# Side-chain swaps in a nanobody against an IS110 family transposase

The target was an IS110 family transposase from Chryseobacterium tructae.

Target sequence: MRQKYVIGIDISKSKLDCAIMDSEYKIQCEQIIPNTEKGISSFLKGILKLLKITKEDLLICCENTGIYNRPLEKFLFKNQSICFGWNILLKIKKSSQ

Starting nanobody, numbered sequentially along the chain: QVQLVESGGGLVQAGGSLRLSCAASGRVSSNDLFAWFRQAPGKEREFVAAVGFGNITDYADSVKGRFTISRDNAKNTVFLQMNSLKPEDTAVYYCAASPVVPGEYREENFDYWGQGTQVTVSS

Folding the sequences together gives this model.
């Protein structure tokens, strides 16, 4: 089954800018969370619960930013059923409205 | 940076209905998750219902089928329609907001709170 949602993450030292998108890459919600394993875990738990979906329904995408990736990497190592892609260029098209 | 004001509480007979309102002002976003909590005397504040982005809702098991949360984005107002009220629903009801979808619906995970409105259900 293909992923129902895509979460695009822009990684900074202290925060993650998260865009929750549908399968057509249309932004449904944008949230800022702490760049910590606890912050990431809480965010994903909440999203799965609210949308009533499972980890297999998600694709997480972000750009590789070096050392600031570590909390996300630790989280993903513990949650390997989540599909993930580094350095994937996501085209958020205006036409997907 | 968000202010929340509840209204609509009062005294109602068991089996009756009541509608609570929560007016939100300040830096309110369609991304915000709103929730109702309640606190009965001598008990901890407990989750009742939430409405998130896309008007997606979630409910505590004890109120499913009786309570309906809704959101009017044009008026920045959140509602809780309470039907088939029971004496055990007697509590102070609080509106709460979070700029993120929290991992659990616990008091500590919400940044903004109203002052509460009393609901009393008599037998």
């Amino acid at each position: 089954m293909r992923q129902k949602y895509v979460i695009g993450i822009d990684i900074s030292k202290s925060k993650l800018d998260c865009a929750i998108m549908d399968s057509e890459y249309k932004i449904q919600c944008e949230q800022i969370i702490p760049n910590t394993e606890k912050g990431i875990s809480s965010f994903l738990k909440g999203i799965l619960k609210l949308l009533k979906i499972t980890k297999e329904d998600l694709l997480i995408c972000c750009e590789n930013t070096g050392i600031y990736n570590r909390p996300l990497e630790k989280f993903l190592f513990k949650n390997q059923s989540i599909c993930f892609g580094w350095n994937i260029l996501l085209k958020i098209k205006k036409s997907s409205q | 940076q968000v202010q929340l004001v509840e209204s609509g509480g009062g005294l109602v007979q068991a089996g009756g209905s009541l509608r609570l309102s929560c007016a939100a002002s300040g830096r309110v976003s369609s991304n915000d998750l709103f929730a109702w909590f309640r606190q009965a005397p001598g008990k901890e504040r407990e989750f009742v219902a939430a409405v998130g982005f896309g008007n997606i809702t979630d409910y505590a098991d004890s109120v499913k089928g009786r309570f309906t949360i809704s959101r009017d984005n044009a008026k920045n107002t959140v509602f809780l329609q309470m039907n088939s009220l029971k004496p055990e629903d007697t509590a102070v009801y609080y509106c709460a907001a979070s700029p993120v979808v929290p991992g659990e619906y616990r008091e500590e995970n919400f940044d903004y709170w109203g002052q509460g409105t009393q609901v009393t259900v008599s037998s």

All structures and outcomes here were computed, and none was measured.

## 1. Tyr105Arg

The binder swap Tyr105Arg scored far below the starting design, the first incumbent. Tyr105 in CDR3 had rested against target Lys49, and the variant had no reliable pose. Arginine probably replaced a useful aromatic surface with a charge that repelled the lysine.

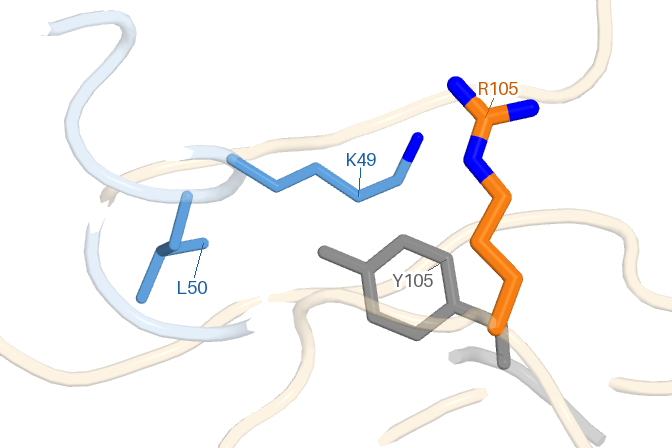
Tyr105Arg overlaid on the earlier pose near target Lys49 and Leu50, with the old side chain gray, the new orange and target residues blue. Each close-up shows one of several predicted models, with close polar atoms joined by dashes; the discussion ignores those that don't recur across predictions.

## 2. Gly52Leu

Gly52Leu in CDR2 scored below the incumbent. Glycine had grazed target Leu50, whereas leucine packed against Cys29. Binder Asn31, Ile56 and Val101 gained contacts, but binder Phe53 lost target Ile47, Leu50 and Leu51. In this setting, the lost hydrophobic packing apparently outweighed the gains.

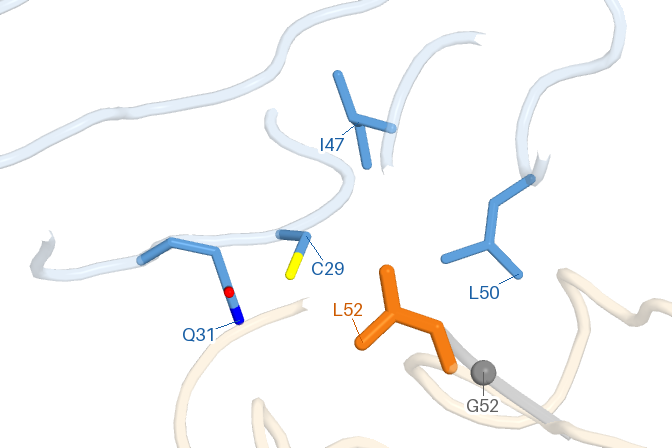
Gly52Leu with target Cys29, Gln31, Ile47 and Leu50.

## 3. Phe53Thr

With Phe53Thr, the design scored far below the incumbent. Phe53 in CDR2 had bridged Gln28 and Cys29 on a target strand and Ile47, Leu50 and Leu51 on a helix. The variant could not be placed reliably, plausibly because threonine was too small and polar to span this patch.

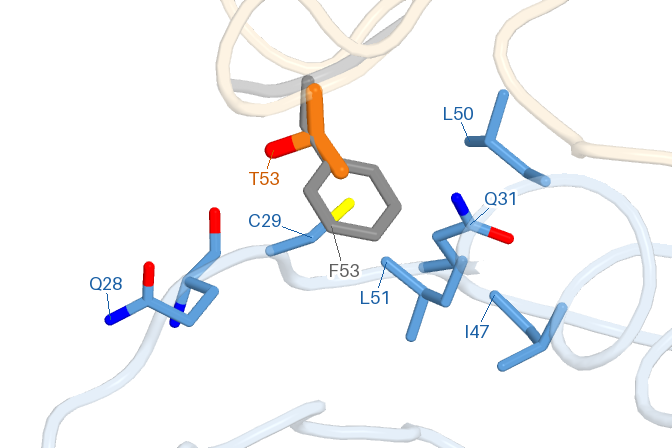
Phe53Thr overlaid on the earlier pose, with target residues including Cys29, Ile47 and Leu51.

## 4. Phe53Leu + Ile56Thr + Gly103Pro

Phe53Leu + Ile56Thr + Gly103Pro scored far below the incumbent and gave no dependable pose. The swaps removed the CDR2 ring, put a polar group beside target Leu50 and constrained the CDR3 backbone where it had hydrogen-bonded to target Ser42. This variant alone could not separate their effects.

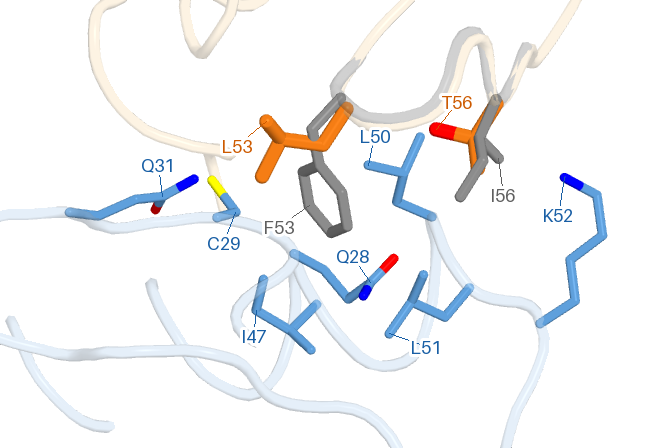
Phe53Leu + Ile56Thr overlaid on the earlier pose, with target residues including Cys29, Leu50 and Lys52.

## 5. Pro102Tyr

The CDR3 swap Pro102Tyr scored far below the incumbent. Proline had only brushed target Ser42 and Gly46, so lost contacts hardly explained why the pose became uncertain. Proline may have shaped the loop, or tyrosine may have lacked room.

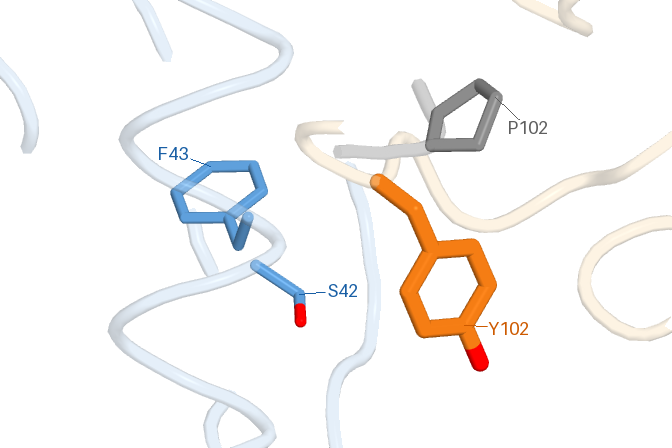
Pro102Tyr with target Ser42 and Phe43.

## 6. Glu104Asp

Glu104Asp scored about level with the incumbent and was not kept. The shorter CDR3 side chain stopped packing against target Lys45 but retained the salt bridge, suggesting that charge mattered more than length.

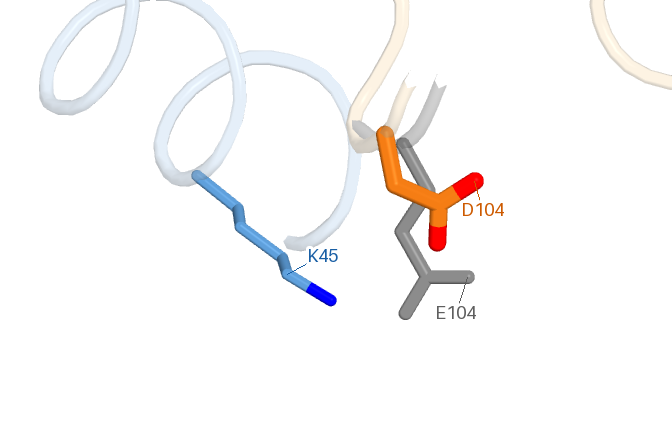
Glu104Asp with target Lys45.

## 7. Gly103Asp

Gly103Asp scored roughly the same as the incumbent, which stayed in place. Glycine's backbone hydrogen bonds to target Ser42 gave way to aspartate packing against Ser42 and Lys45, apparently an even trade.

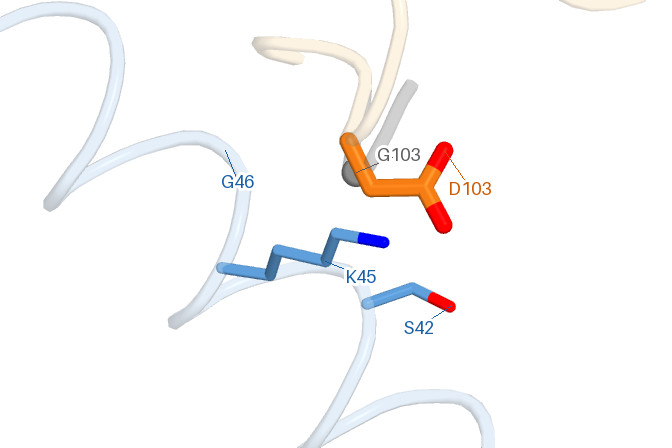
Gly103Asp with target Ser42, Lys45 and Gly46.

## 8. Tyr105Asp

The Tyr105Asp variant scored far below the incumbent. Although aspartate offered a charge complementary to target Lys49, no trustworthy pose emerged. Since both charges fared badly here, the ring's packing against the lysine was probably what counted.

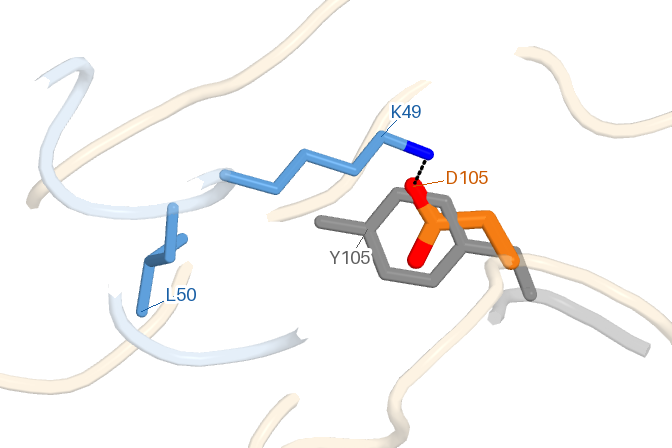
Tyr105Asp with target Lys49 and Leu50.

## 9. Asp58Phe

Asp58Phe in CDR2 scored far below the incumbent. Aspartate had made only marginal contact with target Lys49, yet the variant's placement was unresolved. A bulky, uncharged ring may have been a poor match for this lysine-bearing edge.

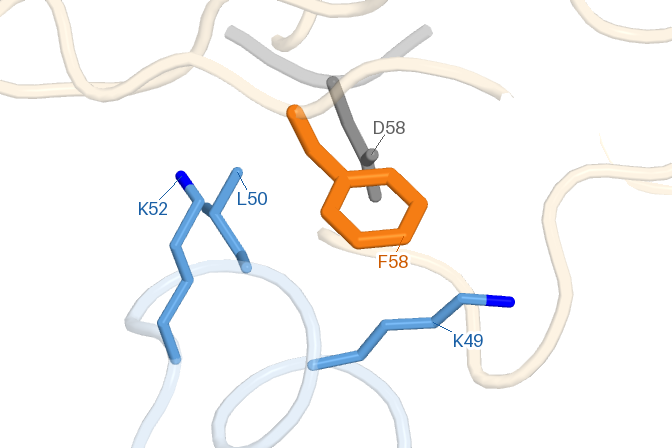
Asp58Phe with target Lys49, Leu50 and Lys52.

## 10. Phe53Lys + Pro102Arg + Gly103Asp

Together, Phe53Lys + Pro102Arg + Gly103Asp scored far below the incumbent, without a credible pose. Gly103Asp alone had been neutral, so the likelier causes were a charged lysine facing the target's hydrophobic patch, the loss of the CDR3 proline, or both.

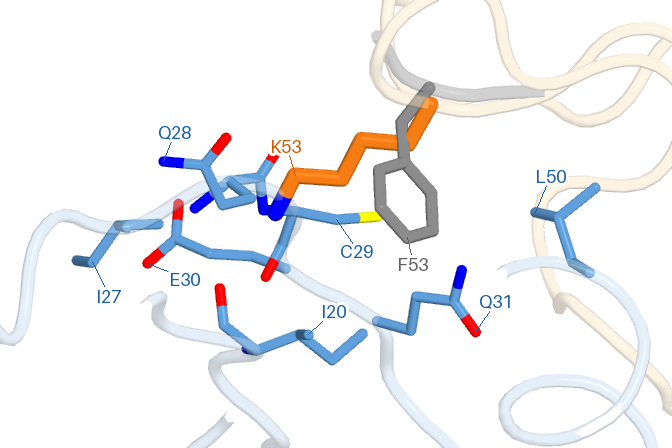
Phe53Lys overlaid on the earlier pose, with target residues including Ile20, Cys29 and Leu50.

## 11. Asp58Glu

Asp58Glu scored far below the incumbent. The charge near target Lys49 was preserved, but the binder could not be positioned with confidence. Aspartate's slight contact did not explain this, although both swaps here suggested that its short side chain mattered.

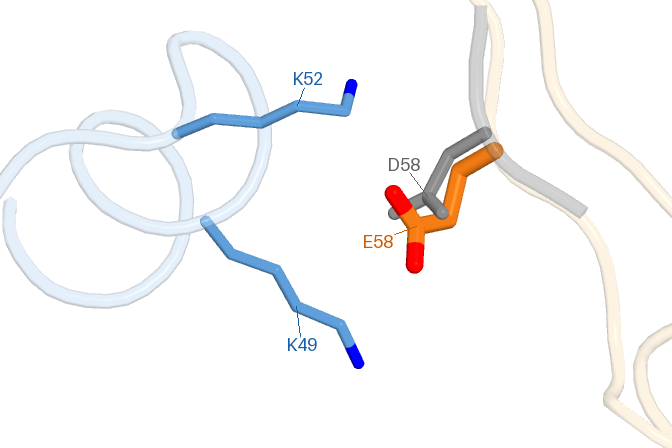
Asp58Glu with target Lys49 and Lys52.

## 12. Phe53Leu

On its own, Phe53Leu scored far below the incumbent and yielded no reliable pose, so it could have accounted for the result of variant 4. Hydrophobicity alone seemed insufficient: bridging the target's strand and helix probably required the broad, flat ring.

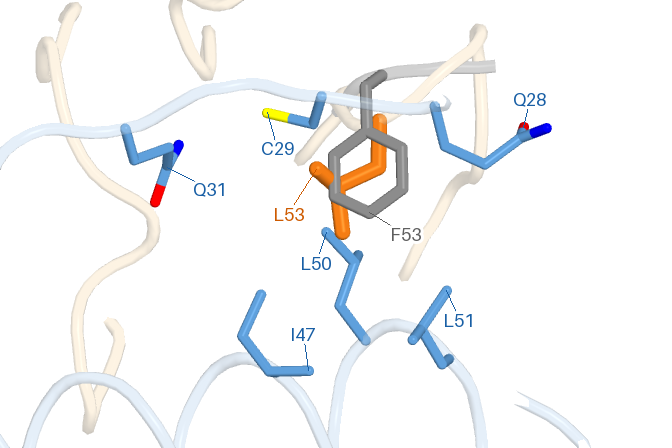
Phe53Leu with target Gln28, Cys29, Gln31, Ile47, Leu50 and Leu51.

## 13. Asn55Lys + Ile56Ala + Val101Thr

Asn55Lys + Ile56Ala + Val101Thr scored above the incumbent and replaced it. In CDR2, position 55 had no lasting target contact before or after, and the smaller Ala56 still lay against target Leu50.

In CDR3, Thr101 kept valine's backbone hydrogen bond to target Gln31 and its packing with Gly46, Ile47 and Leu50, while exchanging packing against Gln31 for a side-chain hydrogen bond. Binder Asn31 also gained a backbone hydrogen bond to Gln31, and binder Val100 shifted from Gln31 to target Ile33. Threonine, shaped like valine but bearing a hydroxyl, plausibly suited this partly polar site, though the variant did not isolate it.

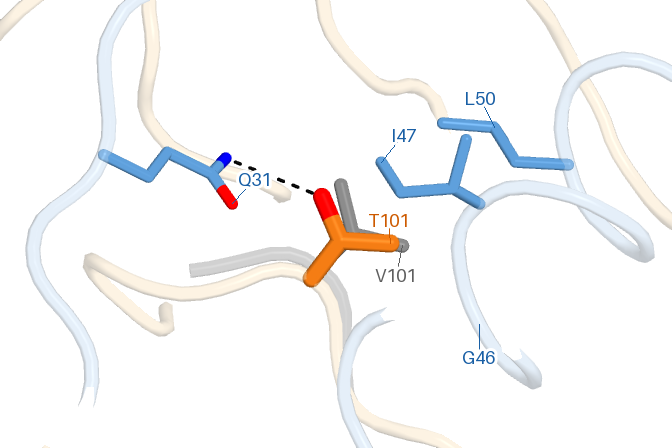
Val101Thr with target Gln31, Gly46, Ile47 and Leu50.

## 14. Arg106Glu

Arg106Glu scored above the new incumbent and was carried forward. Neither residue at this CDR3 position touched the target consistently, so contacts did not explain the gain. A more negative loop may have complemented the lysine-rich target helix at a distance.

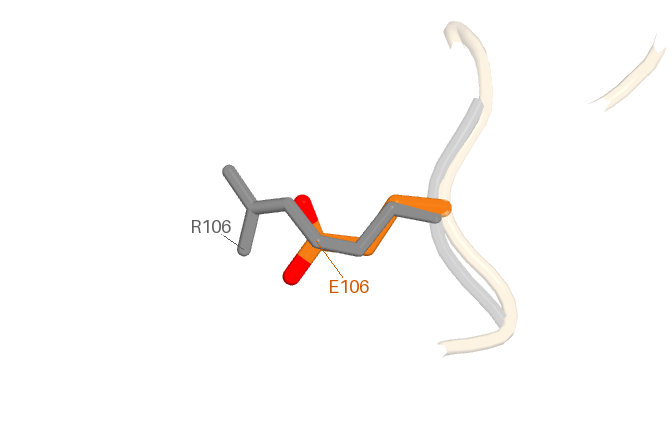
Arg106Glu, with no target residue close enough to draw.

## 15. Gly52Leu

Applied to the updated sequence, Gly52Leu scored above the incumbent and was retained. Where glycine had skimmed target Leu50, leucine packed against both Cys29 and Leu50. Binder Thr101 gained target Phe43, while binder Phe53 lost Ile20, Ile47 and Leu50.

Unlike in variant 2, Leu52 took over the Leu50 contact and Phe53 held on to Leu51, which may explain the reversal. The smaller Ala56 could have made room, but that was not tested separately.

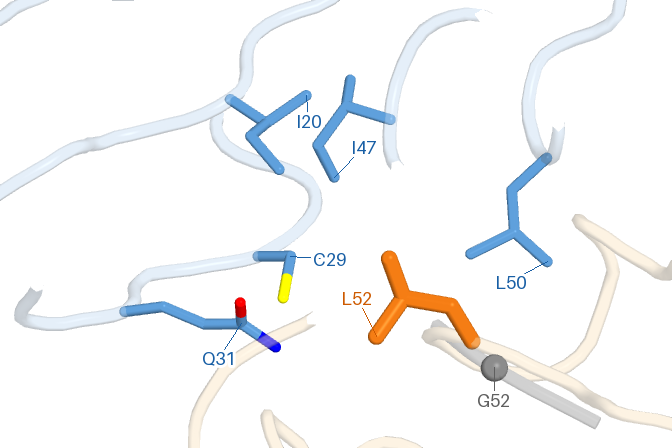
Gly52Leu with target Ile20, Cys29, Gln31, Ile47 and Leu50.

## 16. Thr101Val

The reversion Thr101Val scored below the incumbent. Valine kept the backbone hydrogen bond to target Gln31 and added packing against Gln31 and Leu50, but lost the side-chain hydrogen bond. Elsewhere, binder Asp58 gained a salt bridge to target Lys49, and binder Pro99 a backbone hydrogen bond to Gln31. The drop despite these additions suggested that threonine's hydroxyl was worth more.

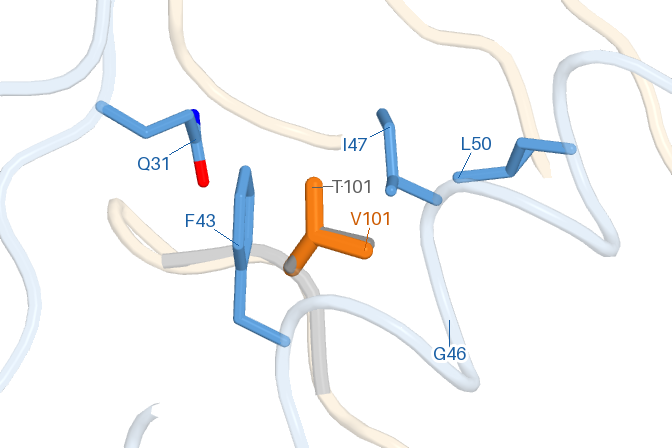
Thr101Val with target Gln31, Phe43, Gly46, Ile47 and Leu50.

## The final design and what the target wants

The best design was variant 15, carrying Gly52Leu + Asn55Lys + Ile56Ala + Val101Thr + Arg106Glu. It scored far above the start and had a confidently predicted interface.

Final sequence: QVQLVESGGGLVQAGGSLRLSCAASGRVSSNDLFAWFRQAPGKEREFVAAVLFGKATDYADSVKGRFTISRDNAKNTVFLQMNSLKPEDTAVYYCAASPVTPGEYEEENFDYWGQGTQVTVSS

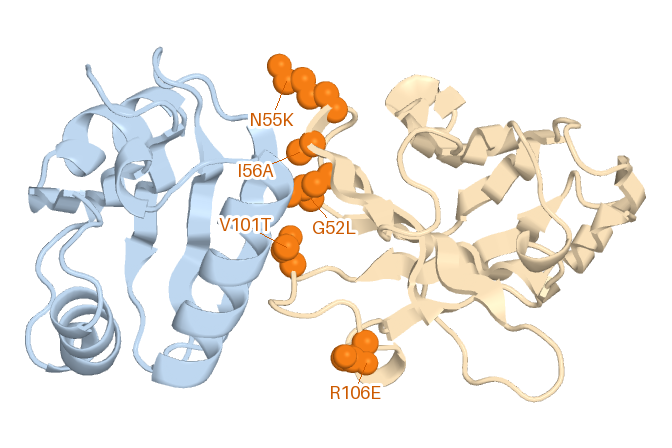
The final complex, with the target pale blue, the binder pale orange and side chains that differ from the start as orange spheres.

The predictions favored hydrophobic cover over target Cys29, Leu50 and Leu51. The binder supplied it through an aromatic Phe53, supported by Leu33, Ala56 and Leu52, the last helping only after other swaps. Along the target strand, the modelled interface used hydrogen bonds from binder Asn31 to Glu30 and Gln31, and from a small, hydroxyl-bearing Thr101 to Gln31.

Around the target helix, the predictions favored an aromatic Tyr105 against Lys49 and a short Asp58 nearby, and accepted either acid at binder position 104 opposite Lys45. Glutamate was preferred to arginine at 106 despite no steady contact. The binder backbone at Thr57 and Gly103 hydrogen-bonded to target Lys52 and Ser42, respectively, although aspartate was tolerated at 103. The predictions argued against removing the ring at 53, putting a charge at 105, enlarging Asp58 or replacing Pro102 with a bulky residue.